User: The target is a cupin domain from Brevibacterium.

Target sequence: MSTESTGAETSRAVGGFGGAGSGAGDTGAGSGAGDTGATGEVQLDNGIFRVTRWTIEPGGVIPMHRHEHEYVVVPMVTDTMHVRNSDGTELTAELQAGVSYTRPAGSEHEASNPDGEDAVIFVEVERL

Starting nanobody, numbered sequentially: QVKLQESGGGLVQPGESLTLSCAVSVRISIFLEFGWYRQAPGKQREMVASIAQPGQRMYLDSVKGRFTVSRDNTKNTVKLQMNSLKPEDTAIYYCNALEYPRGKYEEYWGQGTQVTVSS

Structure prediction before any mutation:
Amino acid sequence: MSTESTGAETSRAVGGFGGAGSGAGDTGAGSGAGDTGATGEVQLDNGIFRVTRWTIEPGGVIPMHRHEHEYVVVPMVTDTMHVRNSDGTELTAELQAGVSYTRPAGSEHEASNPDGEDAVIFVEVERL
Amino acid sequence: QVKLQESGGGLVQPGESLTLSCAVSVRISIFLEFGWYRQAPGKQREMVASIAQPGQRMYLDSVKGRFTVSRDNTKNTVKLQMNSLKPEDTAIYYCNALEYPRGKYEEYWGQGTQVTVSS
């Protein structure tokens, strides 16, 4: 396989690779825990970084969303999180509290906690 | 120049195990993530597993619990342990590396190694 230099395949490969980082971008919906079972609390937005703490209750979901900015995910608990990419691919992310990772902009996915007994909690730092 | 070279593929029976290895020509600590992808004939390439840092890993649901991805920064290798192999795991498996120099995303691919699980 060639290095990624052309664009279209790049975006999809990166999205699939990066789809695991389901930060929980702003979905355009309210940040409350409404019917989705997921809550995003914006802790800081200074025009350079936006910091949001996400909580996904057992059975909850952050609906399909696209990340317009690169971001860092900081898990607050050690747990697993389910991710469904826009192409239908289903993945399980293993998270370790305090072990951060980054994702490029452009991933599009849904993040959920379908089988958990405890909330999945992480902080997302977006570079605006 | 970054080069990735997969090894460890082969022909096995259902239920057997294989370990794939990806040798990287530069120090792997500079990369954000490594991934394993696979492509079966007539199908699109799909992610199988990825690892960013120890303790942060991702798996395709159909392989979760059977496959384990790991990285060894001192040996400059990334591995995929594949247990309980099934005929549907038959594919060419590719190692992938992701770096983010100067805020720009760059991705590298190996040439692939064939895994065949007899039916």

Advisor: All structures and binding outcomes here come from computation, and none is measured.

User: What does E107D do in the nanobody's CDR3?

Advisor: The mutant ranks about level with the start, which stays in place. E107 only grazes the target's T3, E4 and T10, while the shorter D107 forms a salt bridge with target R12. The pose shifts and binder Q53 meets target V99, but these contacts bring no predicted gain.

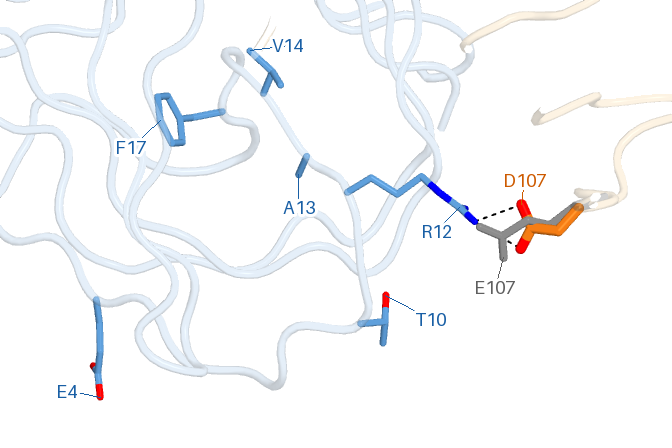
E107D near target E4, T10 and R12, with the old side chain gray, the new one orange and target residues blue. The close-ups each come from a single predicted structure, whose polar contacts are dashed; only those that persist from model to model count as bonds in the text.

User: What about Y105W, also in CDR3?

Advisor: Predicted affinity holds steady, so the edit is dropped. Both rings rest against P104 in a target loop, and the larger one finds no additional partner.

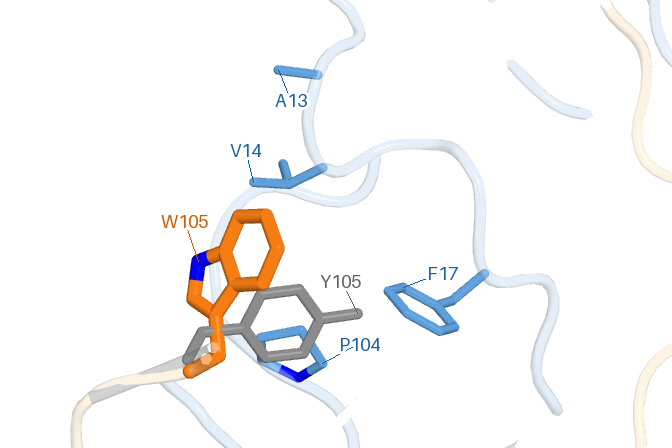
Y105W with target A13, V14, F17 and P104.

User: And G55Y with Q56R in CDR2?

Advisor: This mutant scores below the start. Y55, like the glycine, only skims the target. R56 keeps the glutamine's contact with target Y101 but brings a positive charge near target R103. The pose moves, and binder M58 reaches target V14. Charge repulsion or lost glycine flexibility could be responsible, but the paired edits cannot be separated.

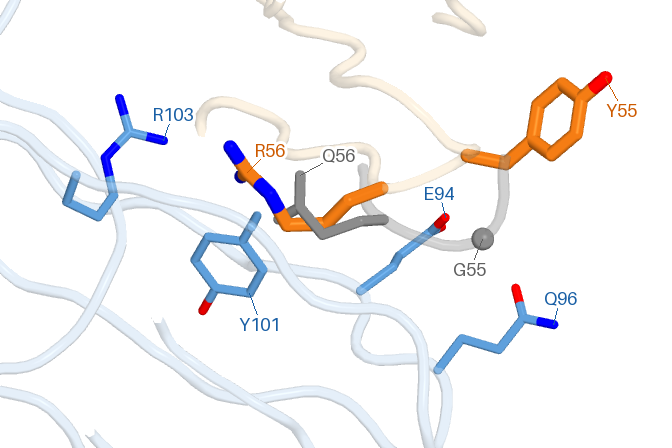
G55Y and Q56R with target E94, Q96, Y101 and R103.

User: How does E106Y fare in CDR3?

Advisor: Predicted binding is weaker, so the start remains the best design so far. E106 has no stable partner, whereas Y106 lies against target G7, A8 and E9. In the shifted pose, binder K3 and M58 also touch the target's N-terminal stretch. That small, polar, glycine-rich sequence is probably flexible and may offer little, though the contacts do not explain the decline.

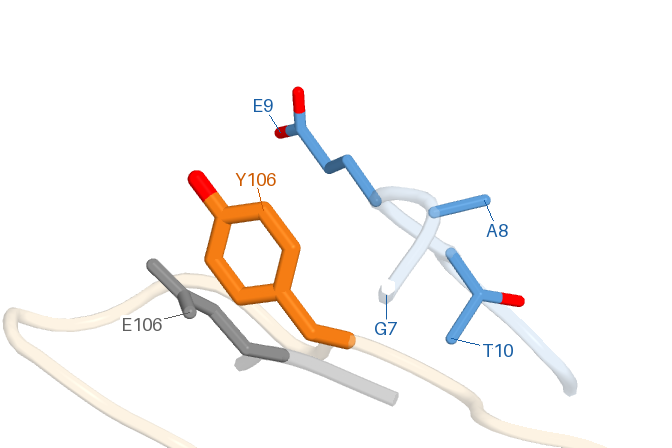
E106Y beside target G7, A8, E9 and T10.

User: What happens with P54A in CDR2?

Advisor: Predicted affinity rises, making this the best design so far. Proline brushes target Q96 and V99, and alanine just as lightly brushes V99 and S100. The pose changes, however: binder Y105 gains a hydrogen bond to target E70, while binder M58 and L98 meet target F17 and T10. Removing proline's backbone constraint may let the nanobody settle more comfortably.

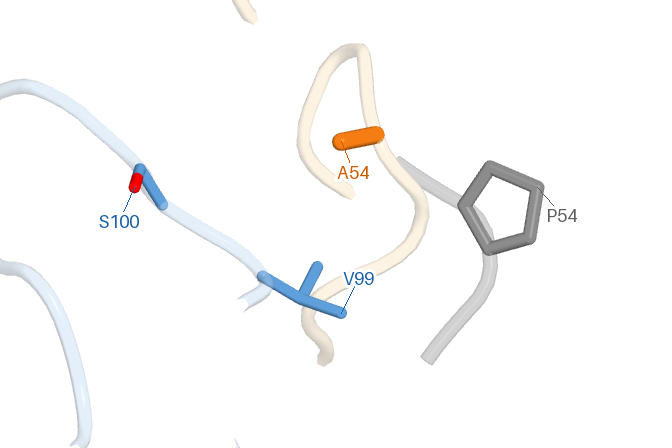
P54A near target V99 and S100, with the old binder laid onto the new pose.

User: With A54 in place, what does L98G do in CDR3?

Advisor: The modelled interaction gets weaker, and leucine stays. L98 sits against target T10 and R12, while glycine makes no lasting contact. As the pose shifts, binder L32 leaves target T102, M47 leaves target F17, and binder E33 loses its salt bridge to target R103. The leucine may help support the surrounding interface.

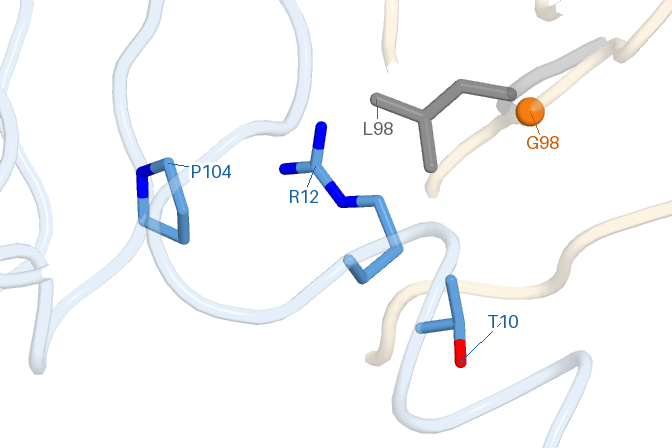
L98G with target T10, R12 and P104.

User: How about L32Y in CDR1?

Advisor: It ranks lower than the best design so far and is set aside. Either side chain contacts T102 on a target strand, but with tyrosine the pose moves and the contacts gained with P54A disappear, including the bond from binder Y105 to target E70. The ring may be too bulky here.

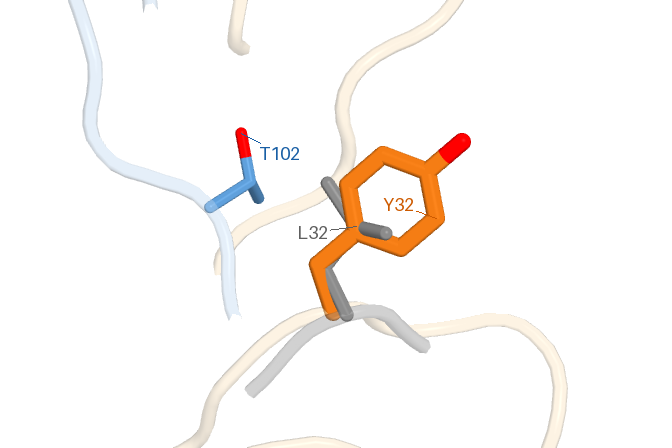
L32Y against target T102.

User: What comes of Q56I in CDR2 together with Y100R in CDR3?

Advisor: Predicted binding is stronger, and both edits carry forward. Where Q56 touches only target Y101, I56 also nestles against L95, Q96 and V99, a largely hydrophobic patch. R100 replaces the tyrosine's hydrogen bond to target E70 with a salt bridge, although it lies near the positive target R127. Binder L98 loses target T10, and binder Y105 loses a hydrogen bond to target T102. Either edit could supply the gain.

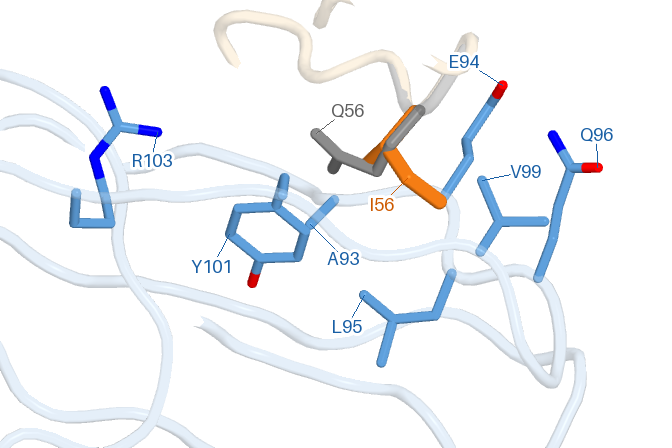
Q56I with target L95, Q96, V99 and Y101.

User: And I56V combined with E107D?

Advisor: Predicted affinity is essentially unchanged, so neither is kept. The smaller V56 holds target V99 and Y101 but gives up L95 and Q96. D107 retains the salt bridge that E107 now makes with target R12, while losing its contact with T10 and hydrogen bonds to S11. Binder Y37 also leaves S11. These lost contacts seem to matter little.

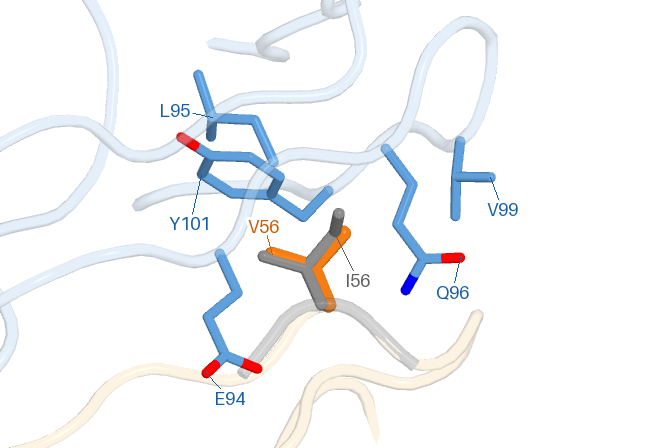
I56V with target L95, Q96, V99 and Y101.

User: What about Y59H in CDR2 with Y105F in CDR3?

Advisor: The mutant scores on a par with the best design so far, which stands. H59 preserves the backbone hydrogen bond with target T92, as expected for a bond that needs no particular side chain, and hydrogen bonds to target E94 where tyrosine leans on it. F105 stays against target E70 and P104 but lacks the hydroxyl that bonds to E70. Binder K64 trades its salt bridge with E94 for a hydrogen bond to T92. Small gains and losses may cancel.

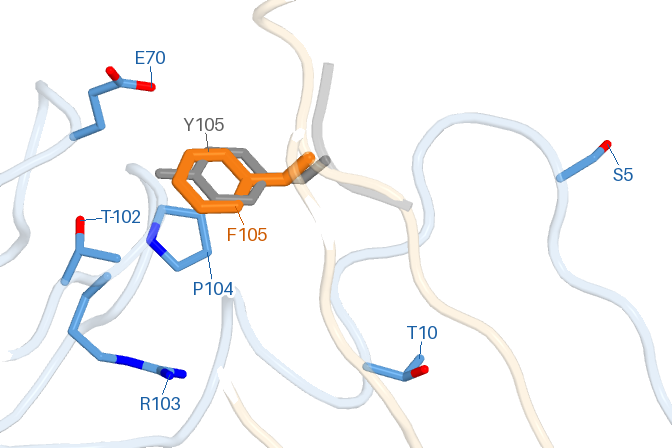
Y105F with target E70, T102, R103 and P104.

User: What does Y105W do on the current design?

Advisor: It ranks higher and becomes the best design so far. W105 keeps the hydrogen bond to target E70 and spreads over T102, R103 and P104, whereas tyrosine rests on E70 and P104. Binder E33, Y37 and N96 lose contacts with target S11 or R12. The same edit is neutral on the starting design, so the intervening edits probably position the broad ring to use this surface.

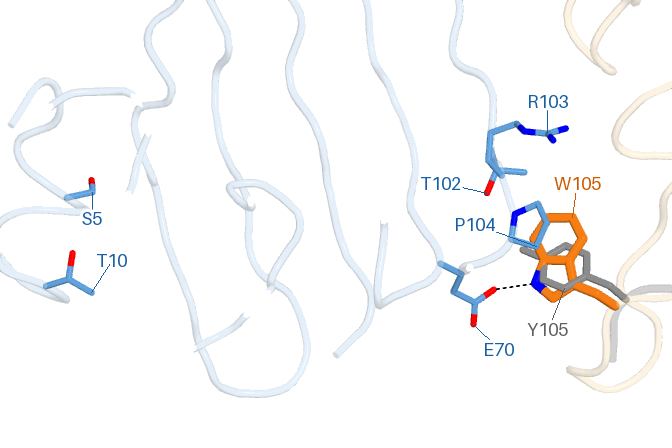
Y105W on the updated design, with target E70, T102, R103 and P104.

User: How does I56K compare?

Advisor: Predicted binding is about as strong, and isoleucine stays. In a shifted pose, K56 contacts only target Y101, giving up L95, Q96 and V99. The wider hydrophobic contact therefore looks dispensable, and a positive charge at this position is not necessarily harmful.

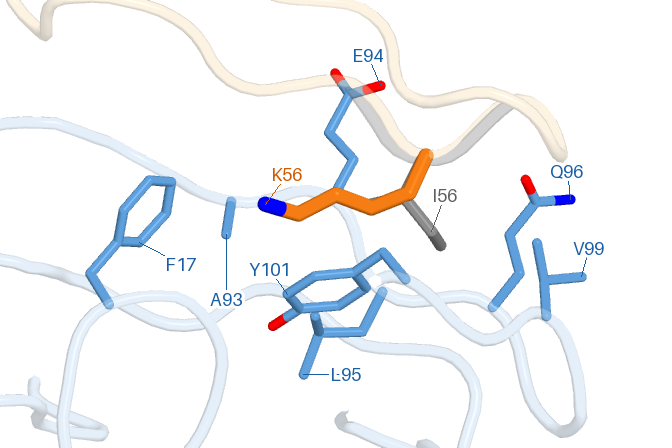
I56K with target L95, Q96, V99 and Y101.

User: And L32Q in CDR1?

Advisor: The ranking hardly moves, so L32 remains. Glutamine lies against target T102 just as leucine does. Given the tyrosine result, size seems to matter more here than polarity.

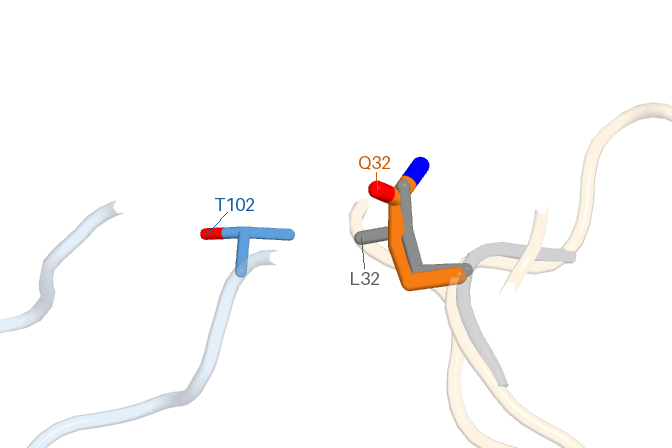
L32Q against target T102.

User: What is the effect of W105D?

Advisor: Predicted affinity falls, and tryptophan is retained. D105 barely reaches target P104 and loses T102, R103 and the hydrogen bond to E70. The pose shifts, and binder R100 moves away from target R127, without rescuing the mutant. Aspartate is probably too short to cover this surface, and its charge is a poor match for E70.

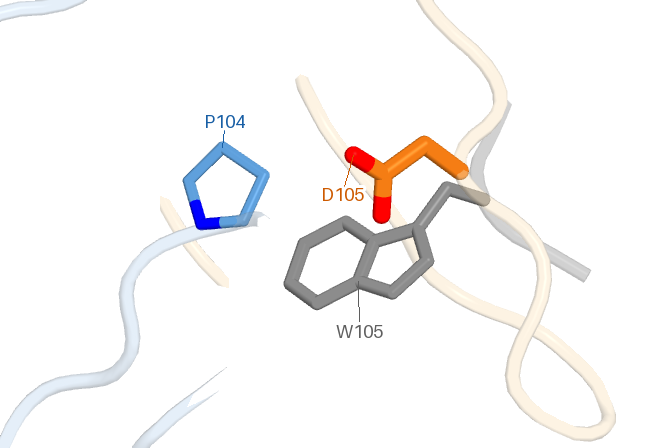
W105D near target P104, with the old binder laid onto the new pose.

User: What if A54P restores the proline?

Advisor: The modelled interaction gets much weaker, so alanine stays. Proline presses on target V99, which alanine only grazes, and the pose shifts. Closer contact evidently does not compensate for what may be an unfavorable loop shape, consistent with the P54A result.

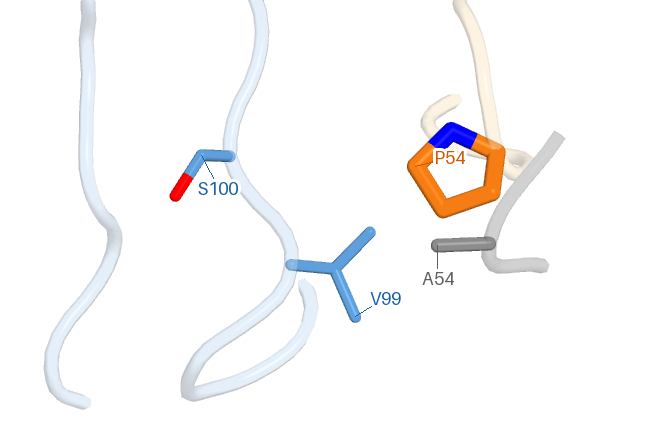
A54P beside target V99 and S100.

User: How about M58Y in CDR2 with W105I in CDR3?

Advisor: This mutant ranks far lower and is discarded. Before the edits, M58 lies on target strand residues L91 and A93, and W105 covers T102 to P104. Afterwards, no reliable pose is predicted, so there are no new contacts to interpret. A rigid tyrosine may fit poorly where flexible methionine sits, or isoleucine may cover too little, but neither can be singled out.

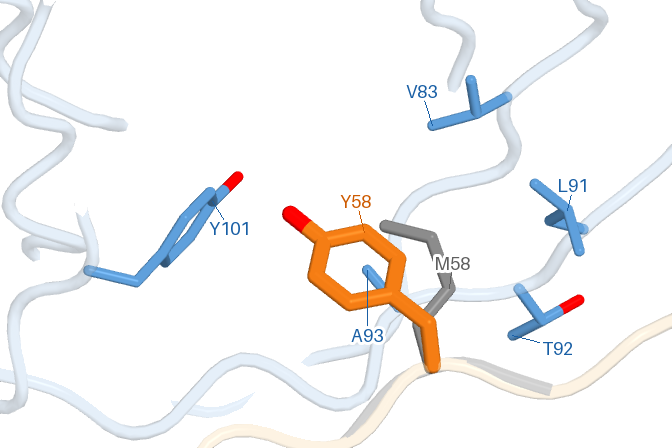
M58Y near target V83, L91 and A93, with the mutant laid onto the earlier design's pose.

User: What does A54S do?

Advisor: It scores about even with the best design so far and is not adopted. Serine adds a hydrogen bond to the backbone of target S100, which alanine scarcely touches, without a predicted benefit. Both small residues appear to suit this loop.

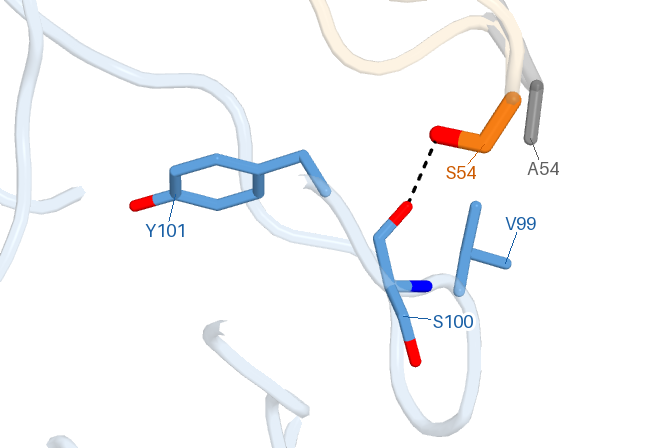
A54S with target V99, S100 and Y101.

User: Which design comes out best overall?

Advisor: The one carrying P54A, Q56I, Y100R and Y105W. It ranks far above the start, and its interface is confidently predicted.

Its sequence: QVKLQESGGGLVQPGESLTLSCAVSVRISIFLEFGWYRQAPGKQREMVASIAQAGIRMYLDSVKGRFTVSRDNTKNTVKLQMNSLKPEDTAIYYCNALERPRGKWEEYWGQGTQVTVSS

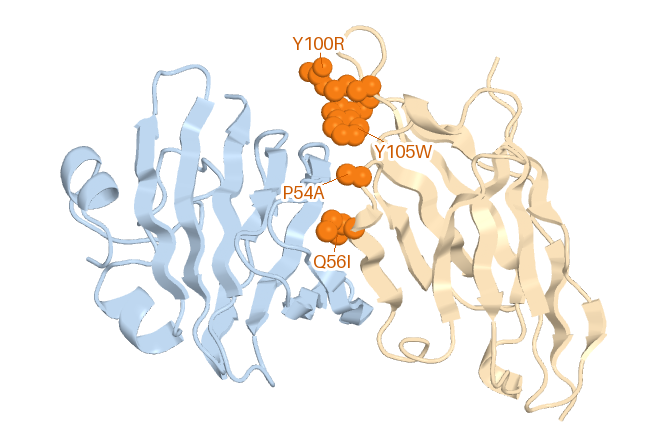
The final complex, with the target pale blue, the binder pale orange and side chains that differ from the start as orange spheres.

User: What does this target want from a binder?

Advisor: The predictions favor a binder that runs along the target's E90 to E94 strand. Binder R57, Y59 and D61 make backbone hydrogen bonds there, and D61 also bonds to target H82 and T92. Hydrophobic M47, M58 and L60 gather on target L91, while binder E33 pairs with target R103. These contacts persist from start to finish, though most are not tested individually.

Around that core, the predictions favor alanine or serine at binder position 54, a moderately sized side chain such as leucine or glutamine at 32, and tryptophan at 105 to cover target T102 to P104 and bond to E70. Isoleucine at 56 and arginine at 100, which faces E70, help as a pair, although 56 tolerates other side chains touching target Y101.

They disfavor proline at binder position 54, tyrosine at 32 or 106, glycine at 98 and aspartate at 105, as well as the pairs G55Y with Q56R and M58Y with W105I. Extra contacts with the target's N-terminal stretch bring no consistent predicted reward.